The target is an HTH merR-type domain-containing protein from Lentilactobacillus.

Target sequence: MKLTLNETAARFNVTPAVIDDYIKNGLVPSRTDATAVADFDETDMYWMDMVHCFIENGSSIDDVKQLIKHCNI

Starting antibody Fv, with heavy (HC) and light (LC) chains each numbered sequentially: VH: QVQLVQSGAEVKKPGASVKVSCKASGYTSNILSIVWVRQAPGQGLEWMGDLFPVLDKAFYSENFKGRVTMTRDTSTSTVYMELSSLRSEDTAVYYCARQDPSNPYNFHWGQGTLVTVSS VL: DIQMTQSPSSLSASVGDRVTITCQASQDIYYSLSWYQQKPGKAPKLLIYYADNLEDGVPSRFSGSGSGQDYTLTISSLQPEDFATYYCLQSYRRRWTFGQGTKLEIK

This is the structural model for those sequences.
């Protein structure tokens, strides 16, 4: 099951711009495109769940990048 | 492959605390989080929370918030789950688990630790 | 946290039967639903993830479906090794809730 950008934004209760920011900051390692053009698959959702959870709970962009780098993704 | 080895069975009295260890063996640099799940005898599975060791950040189930603490010791590749103010209802097998590197929706489970709370 | 209601709690069936197990979430979980099989004394085994993705090595007689709040596990032709307890797991926003389980017993 794939979600559109708008459906993804709704899933996280954020604007599409927030999702685009996650991707542009390299926080979704399953996405190689710096834009949010393509629909989102289950691997994208796994990473966005993690990223959103950390950001919403006050973690910095750099903290999340450190976590991703540690996992060799 | 990474294996998770948990500490041995425990018998505790009501009101005490228990601290279960979960030691990762092999190469552990790729561990994203350690999840804790328990199962009372003859009952279903219950999520307790998870710990992200790299950031030392834990997220707890509302059912255990205030009674559970998850910590790490990076020098020994070990994480801990401590449950305080034990009750007889806390009698369960406690499992730790980590994501499979090839599918993060799948998990590798520890062998389980039986905690028995009885007077 | 999100509540999960799994039905039925137990089920008796024969080899070759088609079996369905359902889970209902207290809110939309956006396909964030997995199905696990557990046999006595063993850790849970993943069958289906993200509503309908079959895990590698799991027989194709297992399938998942659903959306929103309502999800279904189907076993198209029950085999002797399928007698176990089945759990759904919702993982929306990385907060887990298991269904209470469905014990699938031989006839």
């Amino acid at each position: 099951m794939k979600l559109t950008l708008n459906e993804t934004a709704a899933r996280f209760n954020v604007t599409p711009a927030v999702i685009d920011d996650y991707i542009k900051n390299g926080l979704v390692p399953s996405r190689t495109d710096a834009t949010a053009v393509a629909d989102f698959d289950e691997t994208d959702m796994y990473w966005m769940d993690m990223v959103h959870c950390f950001i919403e709970n006050g973690s910095s962009i750099d903290d999340v990048k450190q976590l991703i780098k540690h996992c060799n993704i | 492959q990474v294996q998770l080895v948990q500490s041995g069975a425990e018998v505790k009295k009501p009101g005490a605390s228990v601290k279960v260890s979960c030691k990762a063996s092999g190469y552990t640099s790729n561990i994203l989080s350690i999840v804790w799940v328990r199962q009372a005898p003859g009952q279903g599975l219950e999520w307790m929370g998870d710990l992200f060791p790299v950031l030392d950040k834990a997220f707890y189930s509302e059912n255990f918030k205030g009674r559970v603490t998850m910590t790490r010791d990076t020098s020994t590749s070990t994480v801990y789950m401590e449950l305080s103010s034990l009750r007889s209802e806390d009698t369960a097998v406690y499992y730790c688990a980590r994501q499979d590197p090839s599918n993060p929706y799948n998990f590798h489970w520890g062998q389980g630790t039986l905690v028995t709370v009885s007077s | 946290d999100i509540q999960m209601t799994q039905s039925p709690s137990s089920l008796s069936a024969s080899v070759g039967d088609r079996v369905t197990i359902t889970c209902q979430a207290s809110q939309d979980i956006y396909y964030s639903l997995s199905w696990y099989q557990q046999k006595p004394g063993k850790a849970p085994k993943l069958l289906i993830y993200y509503a309908d993705n079959l895990e590698d090595g799991v027989p194709s007689r297992f399938s998942g479906s659903g959306s929103g709040q309502d999800y279904t596990l189907t076993i198209s032709s029950l085999q002797p090794e399928d007698f176990a307890t089945y759990y759904c797991l919702q993982s929306y926003r990385r907060r887990w809730t298991f269904g209470q389980g469905t014990k699938l017993e031989i006839k």

All structures and effects on binding described here come from computation, and none from experiment.

The first round, LC R94N, ranks about level with the starting design, which remains the template. The arginine in CDR-L3 lies against target D49 and M50, whereas the shorter asparagine meets C53. A long, positive side chain therefore seems dispensable here.

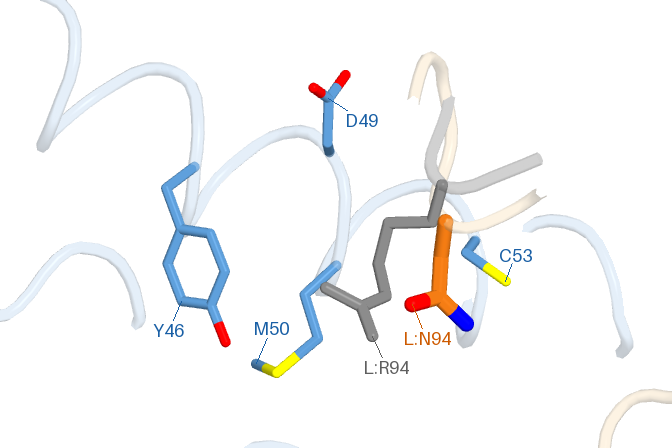
LC R94N beside target D49, M50 and C53, with the old side chain gray, the new one orange and target residues blue. Here and below, any dashes link polar atoms that lie close in one sampled model; some don't hold up in repeat predictions, and the text doesn't count them.

HC F59E ranks worse and is dropped. The phenylalanine in CDR-H2 covers target C53, F54 and N57, but glutamate finds no stable partner. This largely nonpolar patch probably offers a carboxylate little in return for shedding its water.

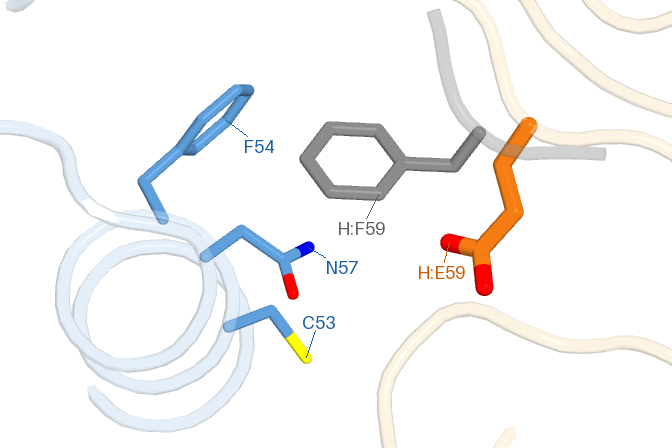
HC F59E with target C53, F54 and N57.

With HC F52L/F59L and LC S91K, predicted binding is far weaker. HC L52 retains target F54 but loses M50 and L67, while HC L59 and LC K91 make no lasting contact. Leucine may be too small to replace these rings, although the three changes cannot be judged separately.

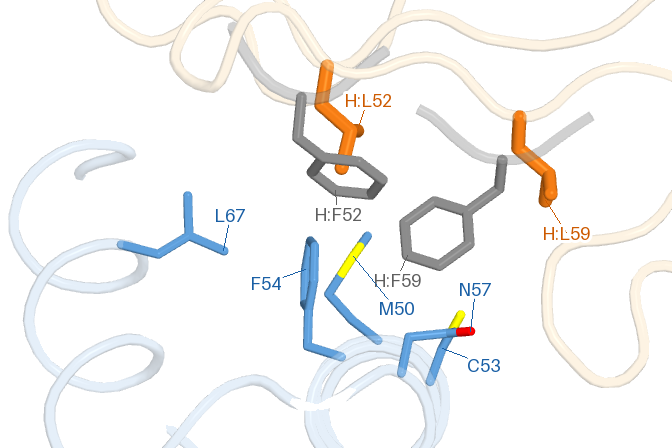
HC F52L/F59L with target M50, C53, F54, N57 and L67.

LC Y50E is predicted to bind more weakly than the template. The CDR-L2 tyrosine rests on target M1, E42 and M45. Glutamate gains a salt bridge to R11, but leaves both methionines and sits against the like-charged E42. The ion pair apparently cannot repay those costs.

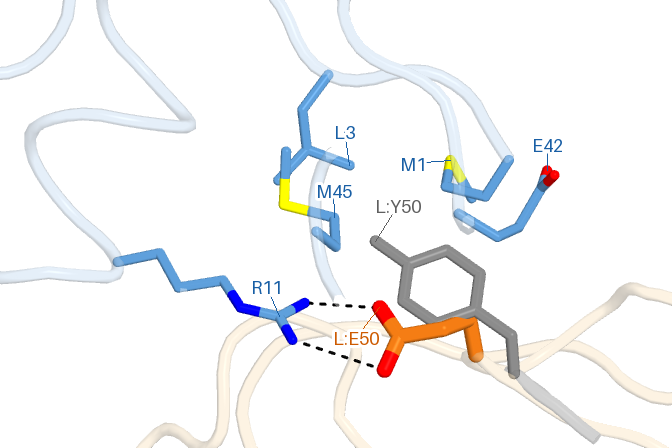
LC Y50E among target M1, R11, E42 and M45.

LC S32P also ranks worse. The CDR-L1 serine hydrogen-bonds to target R11, which proline, lacking a hydroxyl, only grazes. Losing that bond is a likely cause, and proline may also constrain the loop.

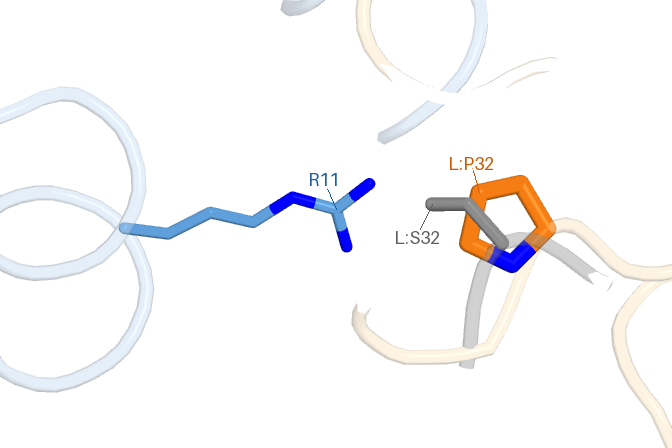
LC S32P next to target R11.

Combining HC K57Y/Y105M with LC R94K gives a design that ranks far worse. HC Y57 keeps the contact with target F54, and LC K94 shifts from D49 and M50 to M50 and C53. The conspicuous loss is in CDR-H3, where methionine reproduces neither the tyrosine's hydrogen bond to the target E42 backbone nor its contacts with E42 and Y46. That loss is a plausible cause, but is not isolated.

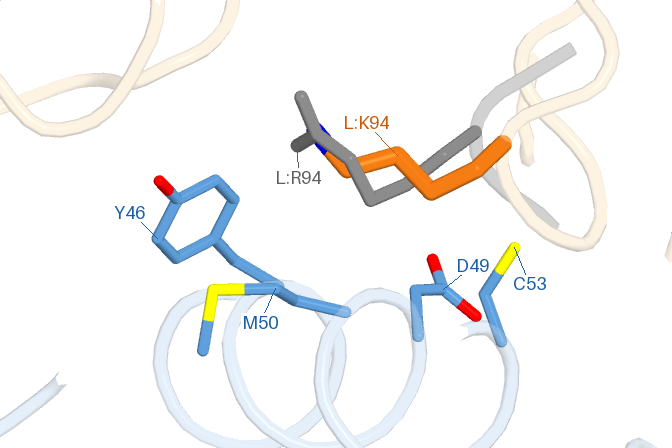
LC R94K with target Y46, D49, M50 and C53.

HC L32G leaves the ranking essentially unchanged, and the template is kept. The CDR-H1 leucine touches target Y46, M50, L67 and C71, while glycine merely brushes C71. HC Q99 now meets Y46, which may compensate, but the contacts do not fully explain this tolerance.

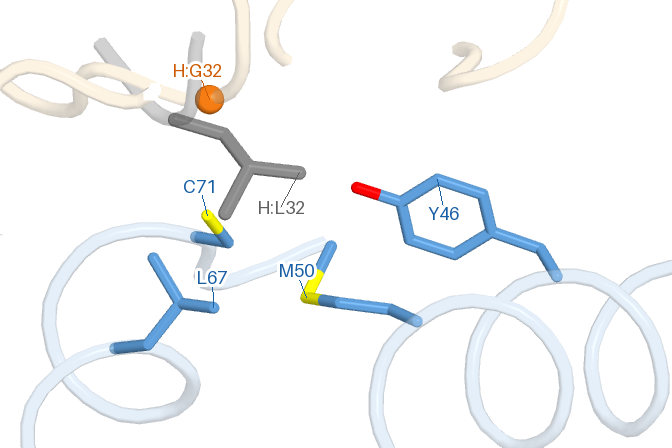
HC L32G facing target Y46, M50, L67 and C71.

For HC Y105F, the prediction is weaker binding. The ring still lies against target E42 and Y46, but the hydrogen bond to the E42 backbone disappears. Since the two side chains differ only by a hydroxyl, that group appears to matter in its own right.

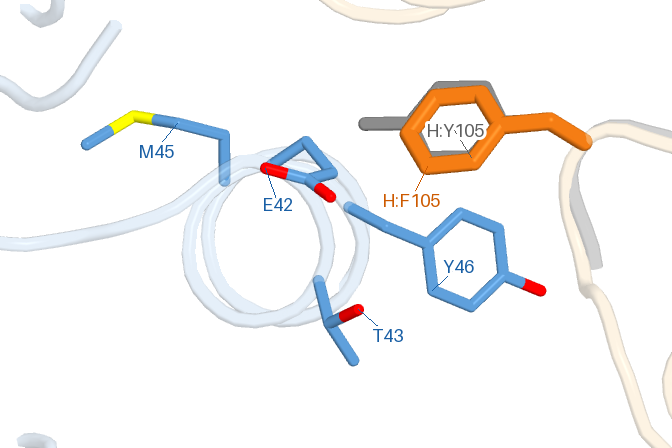
HC Y105F with target E42, M45 and Y46.

HC L32I/K57T with LC R93Y ranks below the template. HC I32 keeps target Y46 and C71 but trades M50 and L67 for W47, and HC T57 stays on F54. LC Y93 replaces a hydrogen bond to the target F12 backbone with contacts to F12 and H52. No single change can be assigned the decline.

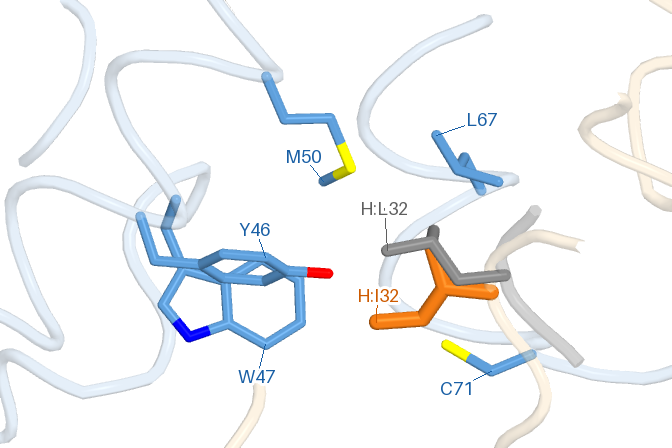
HC L32I among target Y46, W47, M50, L67 and C71.

LC Y30F makes no appreciable difference to the ranking and is not retained. Either ring lies against target R11, so this CDR-L1 hydroxyl, unlike that of HC Y105, seems to contribute little.

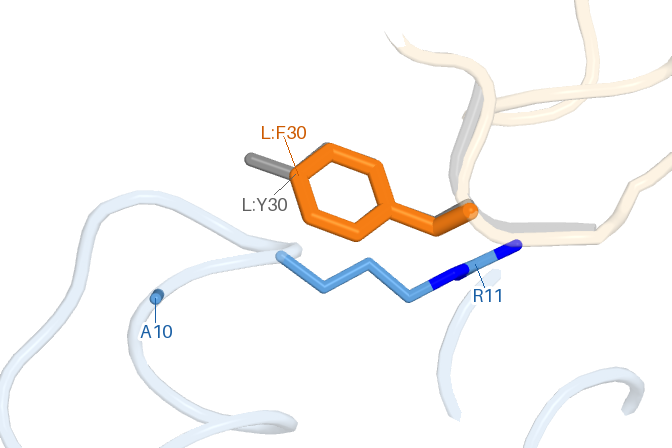
LC Y30F beside target A10 and R11.

LC R93L is predicted to bind more tightly and becomes the new template. The CDR-L3 arginine hydrogen-bonds to the backbone of target F12, whereas leucine makes nonpolar contact with that residue. A hydrophobic side chain of this size may fit well while avoiding the cost of partly burying a charge.

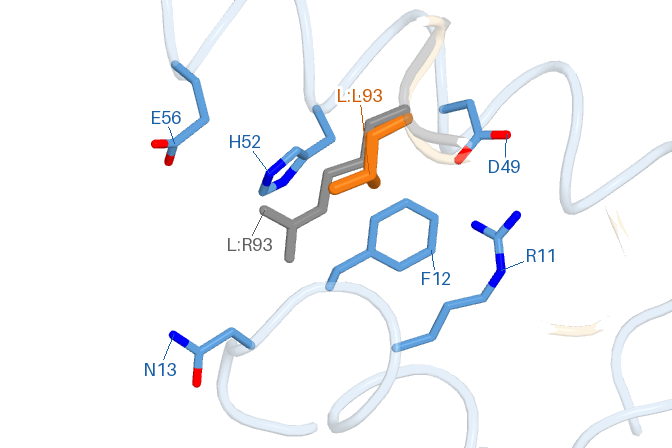
LC R93L near target R11, F12, D49 and H52.

Against this template, LC L93F ranks worse. Phenylalanine keeps target F12 and reaches H52, much as tyrosine did. Added contact thus brings no gain, perhaps because a rigid ring fits less comfortably than leucine.

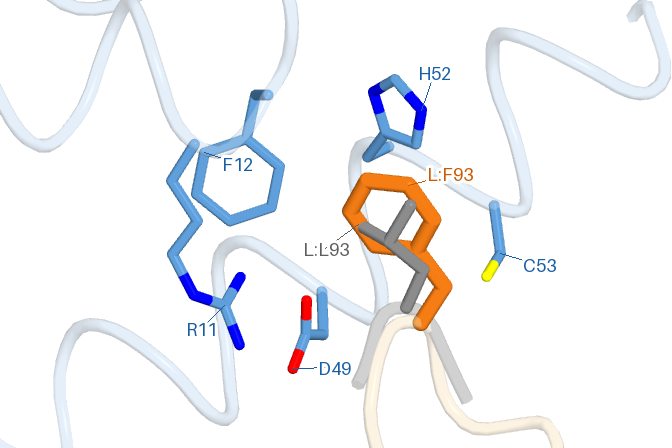
LC L93F with target F12, D49 and H52.

The round combining HC F59L with LC Y30N/L93V is predicted to bind far more weakly. HC L59 holds target C53 but loses F54 and N57, LC N30 only skims L3 and R11, and LC V93 no longer reaches F12. LC R94 gains a salt bridge to target D49, yet the combined loss of packing seems to outweigh it.

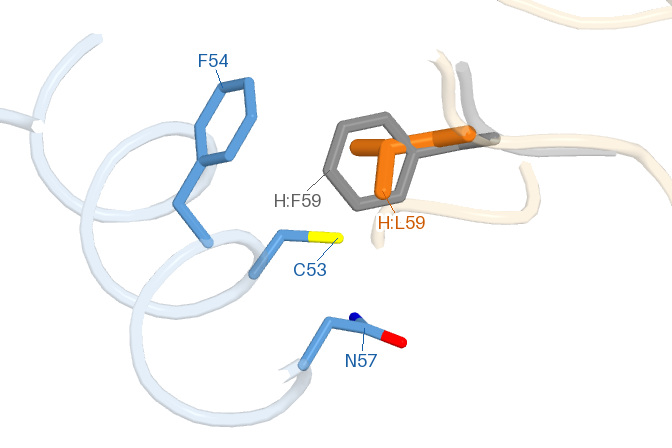
HC F59L with target C53, F54 and N57.

LC R94I ranks worse, so the template stands. Isoleucine touches the same target residues as arginine does in this template, D49, M50 and C53. The contacts leave the result unexplained, though a β-branched side chain might suit the loop poorly.

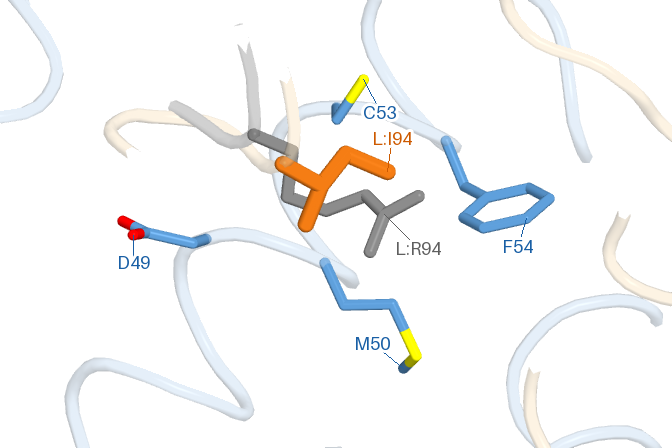
LC R94I beside target D49, M50 and C53.

HC I31R/Y105F together with LC R94Q ranks far worse. HC R31 improves on a marginal contact with target C71 and hydrogen-bonds to the H70 backbone, while LC Q94 preserves the arginine's contacts. HC F105 again lacks the bond to the target E42 backbone. That change was unfavorable alone, but need not account for the whole decline.

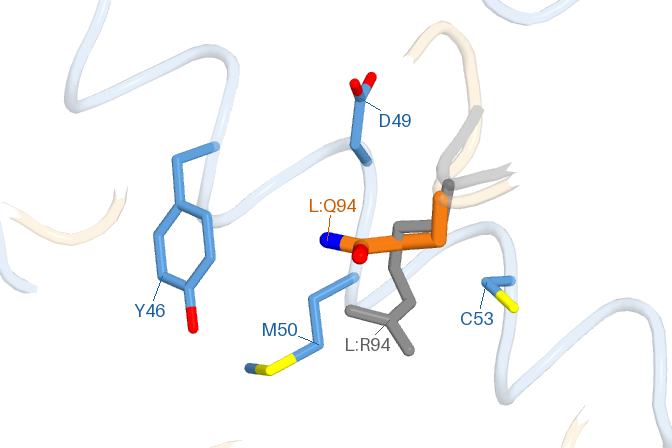
LC R94Q with target Y46, D49, M50 and C53.

HC F52Y with LC Y30D/R94G ranks better, and all three changes enter the template. HC Y52 keeps the ring contacts with target M50, F54 and L67. LC D30 exchanges ring packing on target R11 for a salt bridge and a backbone hydrogen bond, although LC Y92 loses its bond to the R11 backbone. LC G94 all but withdraws from target D49, M50 and C53. Charge pairing with R11 is an attractive explanation, but none of these changes is tested alone.

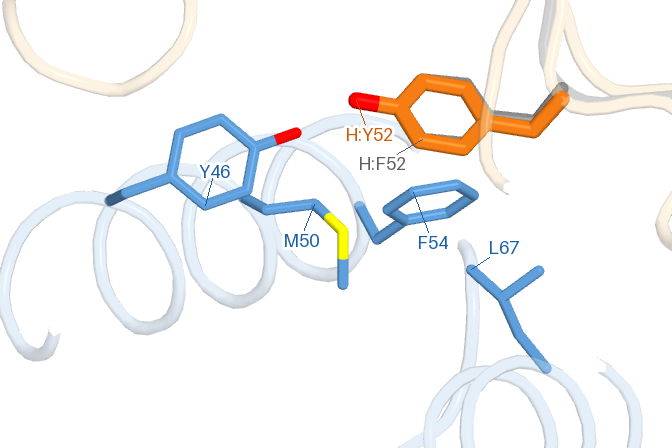
HC F52Y among target Y46, M50, F54 and L67.

HC N30T ranks about the same as the new template and is not adopted. The CDR-H1 asparagine touches target C71, and threonine nearly loses that contact, suggesting that it carries little weight.

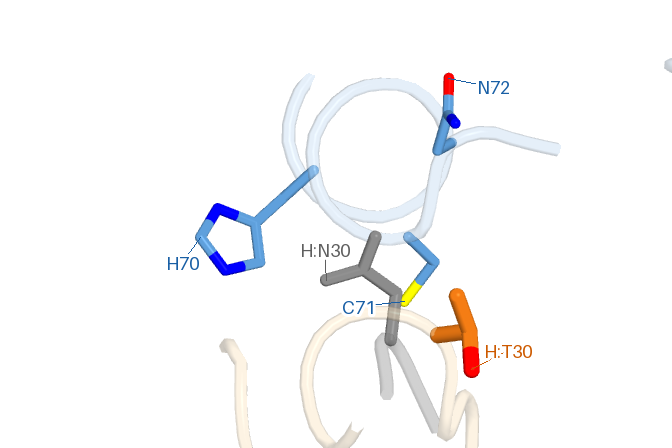
HC N30T near target H70, C71 and N72.

HC L55E/F59E with LC Y50N ranks far worse. In the template, HC L55 meets target F54, D63 and L67, HC F59 covers C53, F54 and N57, and LC Y50 rests on M1, E42 and M45 while hydrogen-bonding to R11. The variant cannot be placed reliably on the target, so its contacts are unknown. Replacing three largely nonpolar side chains with polar ones probably removes too much of the interface.

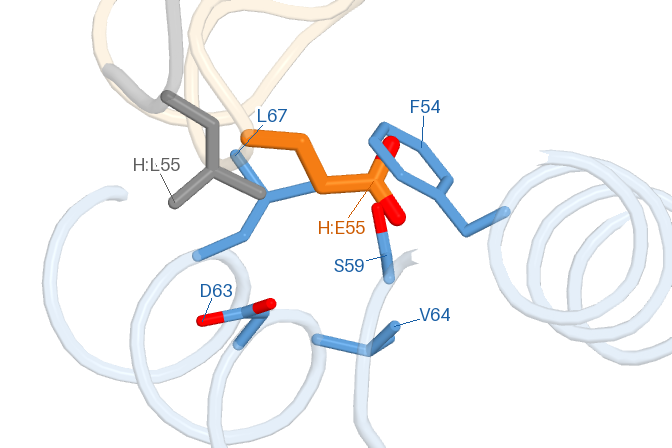
HC L55E near target F54, D63 and L67, with the variant superimposed on the template's pose.

The best design overall carries HC F52Y and LC Y30D/R93L/R94G. It ranks better than the starting antibody, and its interface is predicted with confidence.

Final sequence: VH: QVQLVQSGAEVKKPGASVKVSCKASGYTSNILSIVWVRQAPGQGLEWMGDLYPVLDKAFYSENFKGRVTMTRDTSTSTVYMELSSLRSEDTAVYYCARQDPSNPYNFHWGQGTLVTVSS VL: DIQMTQSPSSLSASVGDRVTITCQASQDIDYSLSWYQQKPGKAPKLLIYYADNLEDGVPSRFSGSGSGQDYTLTISSLQPEDFATYYCLQSYLGRWTFGQGTKLEIK

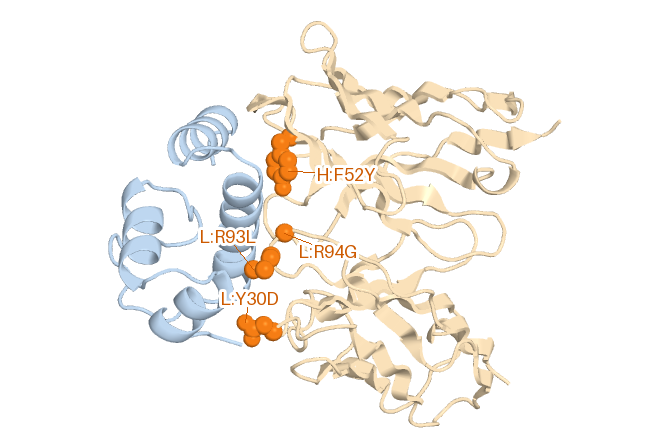
The final complex, with the target pale blue, the binder pale orange and side chains that differ from the start shown as orange spheres.

On this target, the predictions favor hydrophobic cover for the helical surface formed by M50, C53, F54 and L67, supplied by aromatic rings at HC 52 and 59 alongside HC L55. Target E42 and Y46 call for tyrosine at HC 105, hydroxyl included, and the patch around M1 and M45 favors tyrosine at LC 50. Target F12 is best served by leucine at LC 93, the only change that improves the ranking alone. Target R11 suits a hydrogen-bonding serine at LC 32 and, with less certainty, aspartate at LC 30. HC 30 and 32 appear more forgiving, and LC 94 accepts asparagine or, in combination, glycine.

The predictions argue against glutamate at HC 59 or LC 50, proline at LC 32, an aromatic ring at LC 93 and isoleucine at LC 94. Smaller replacements for the CDR-H2 rings also fare poorly, though they appear only in combinations. More generally, a new salt bridge is not expected to help when it costs the nonpolar contacts that carry this interface.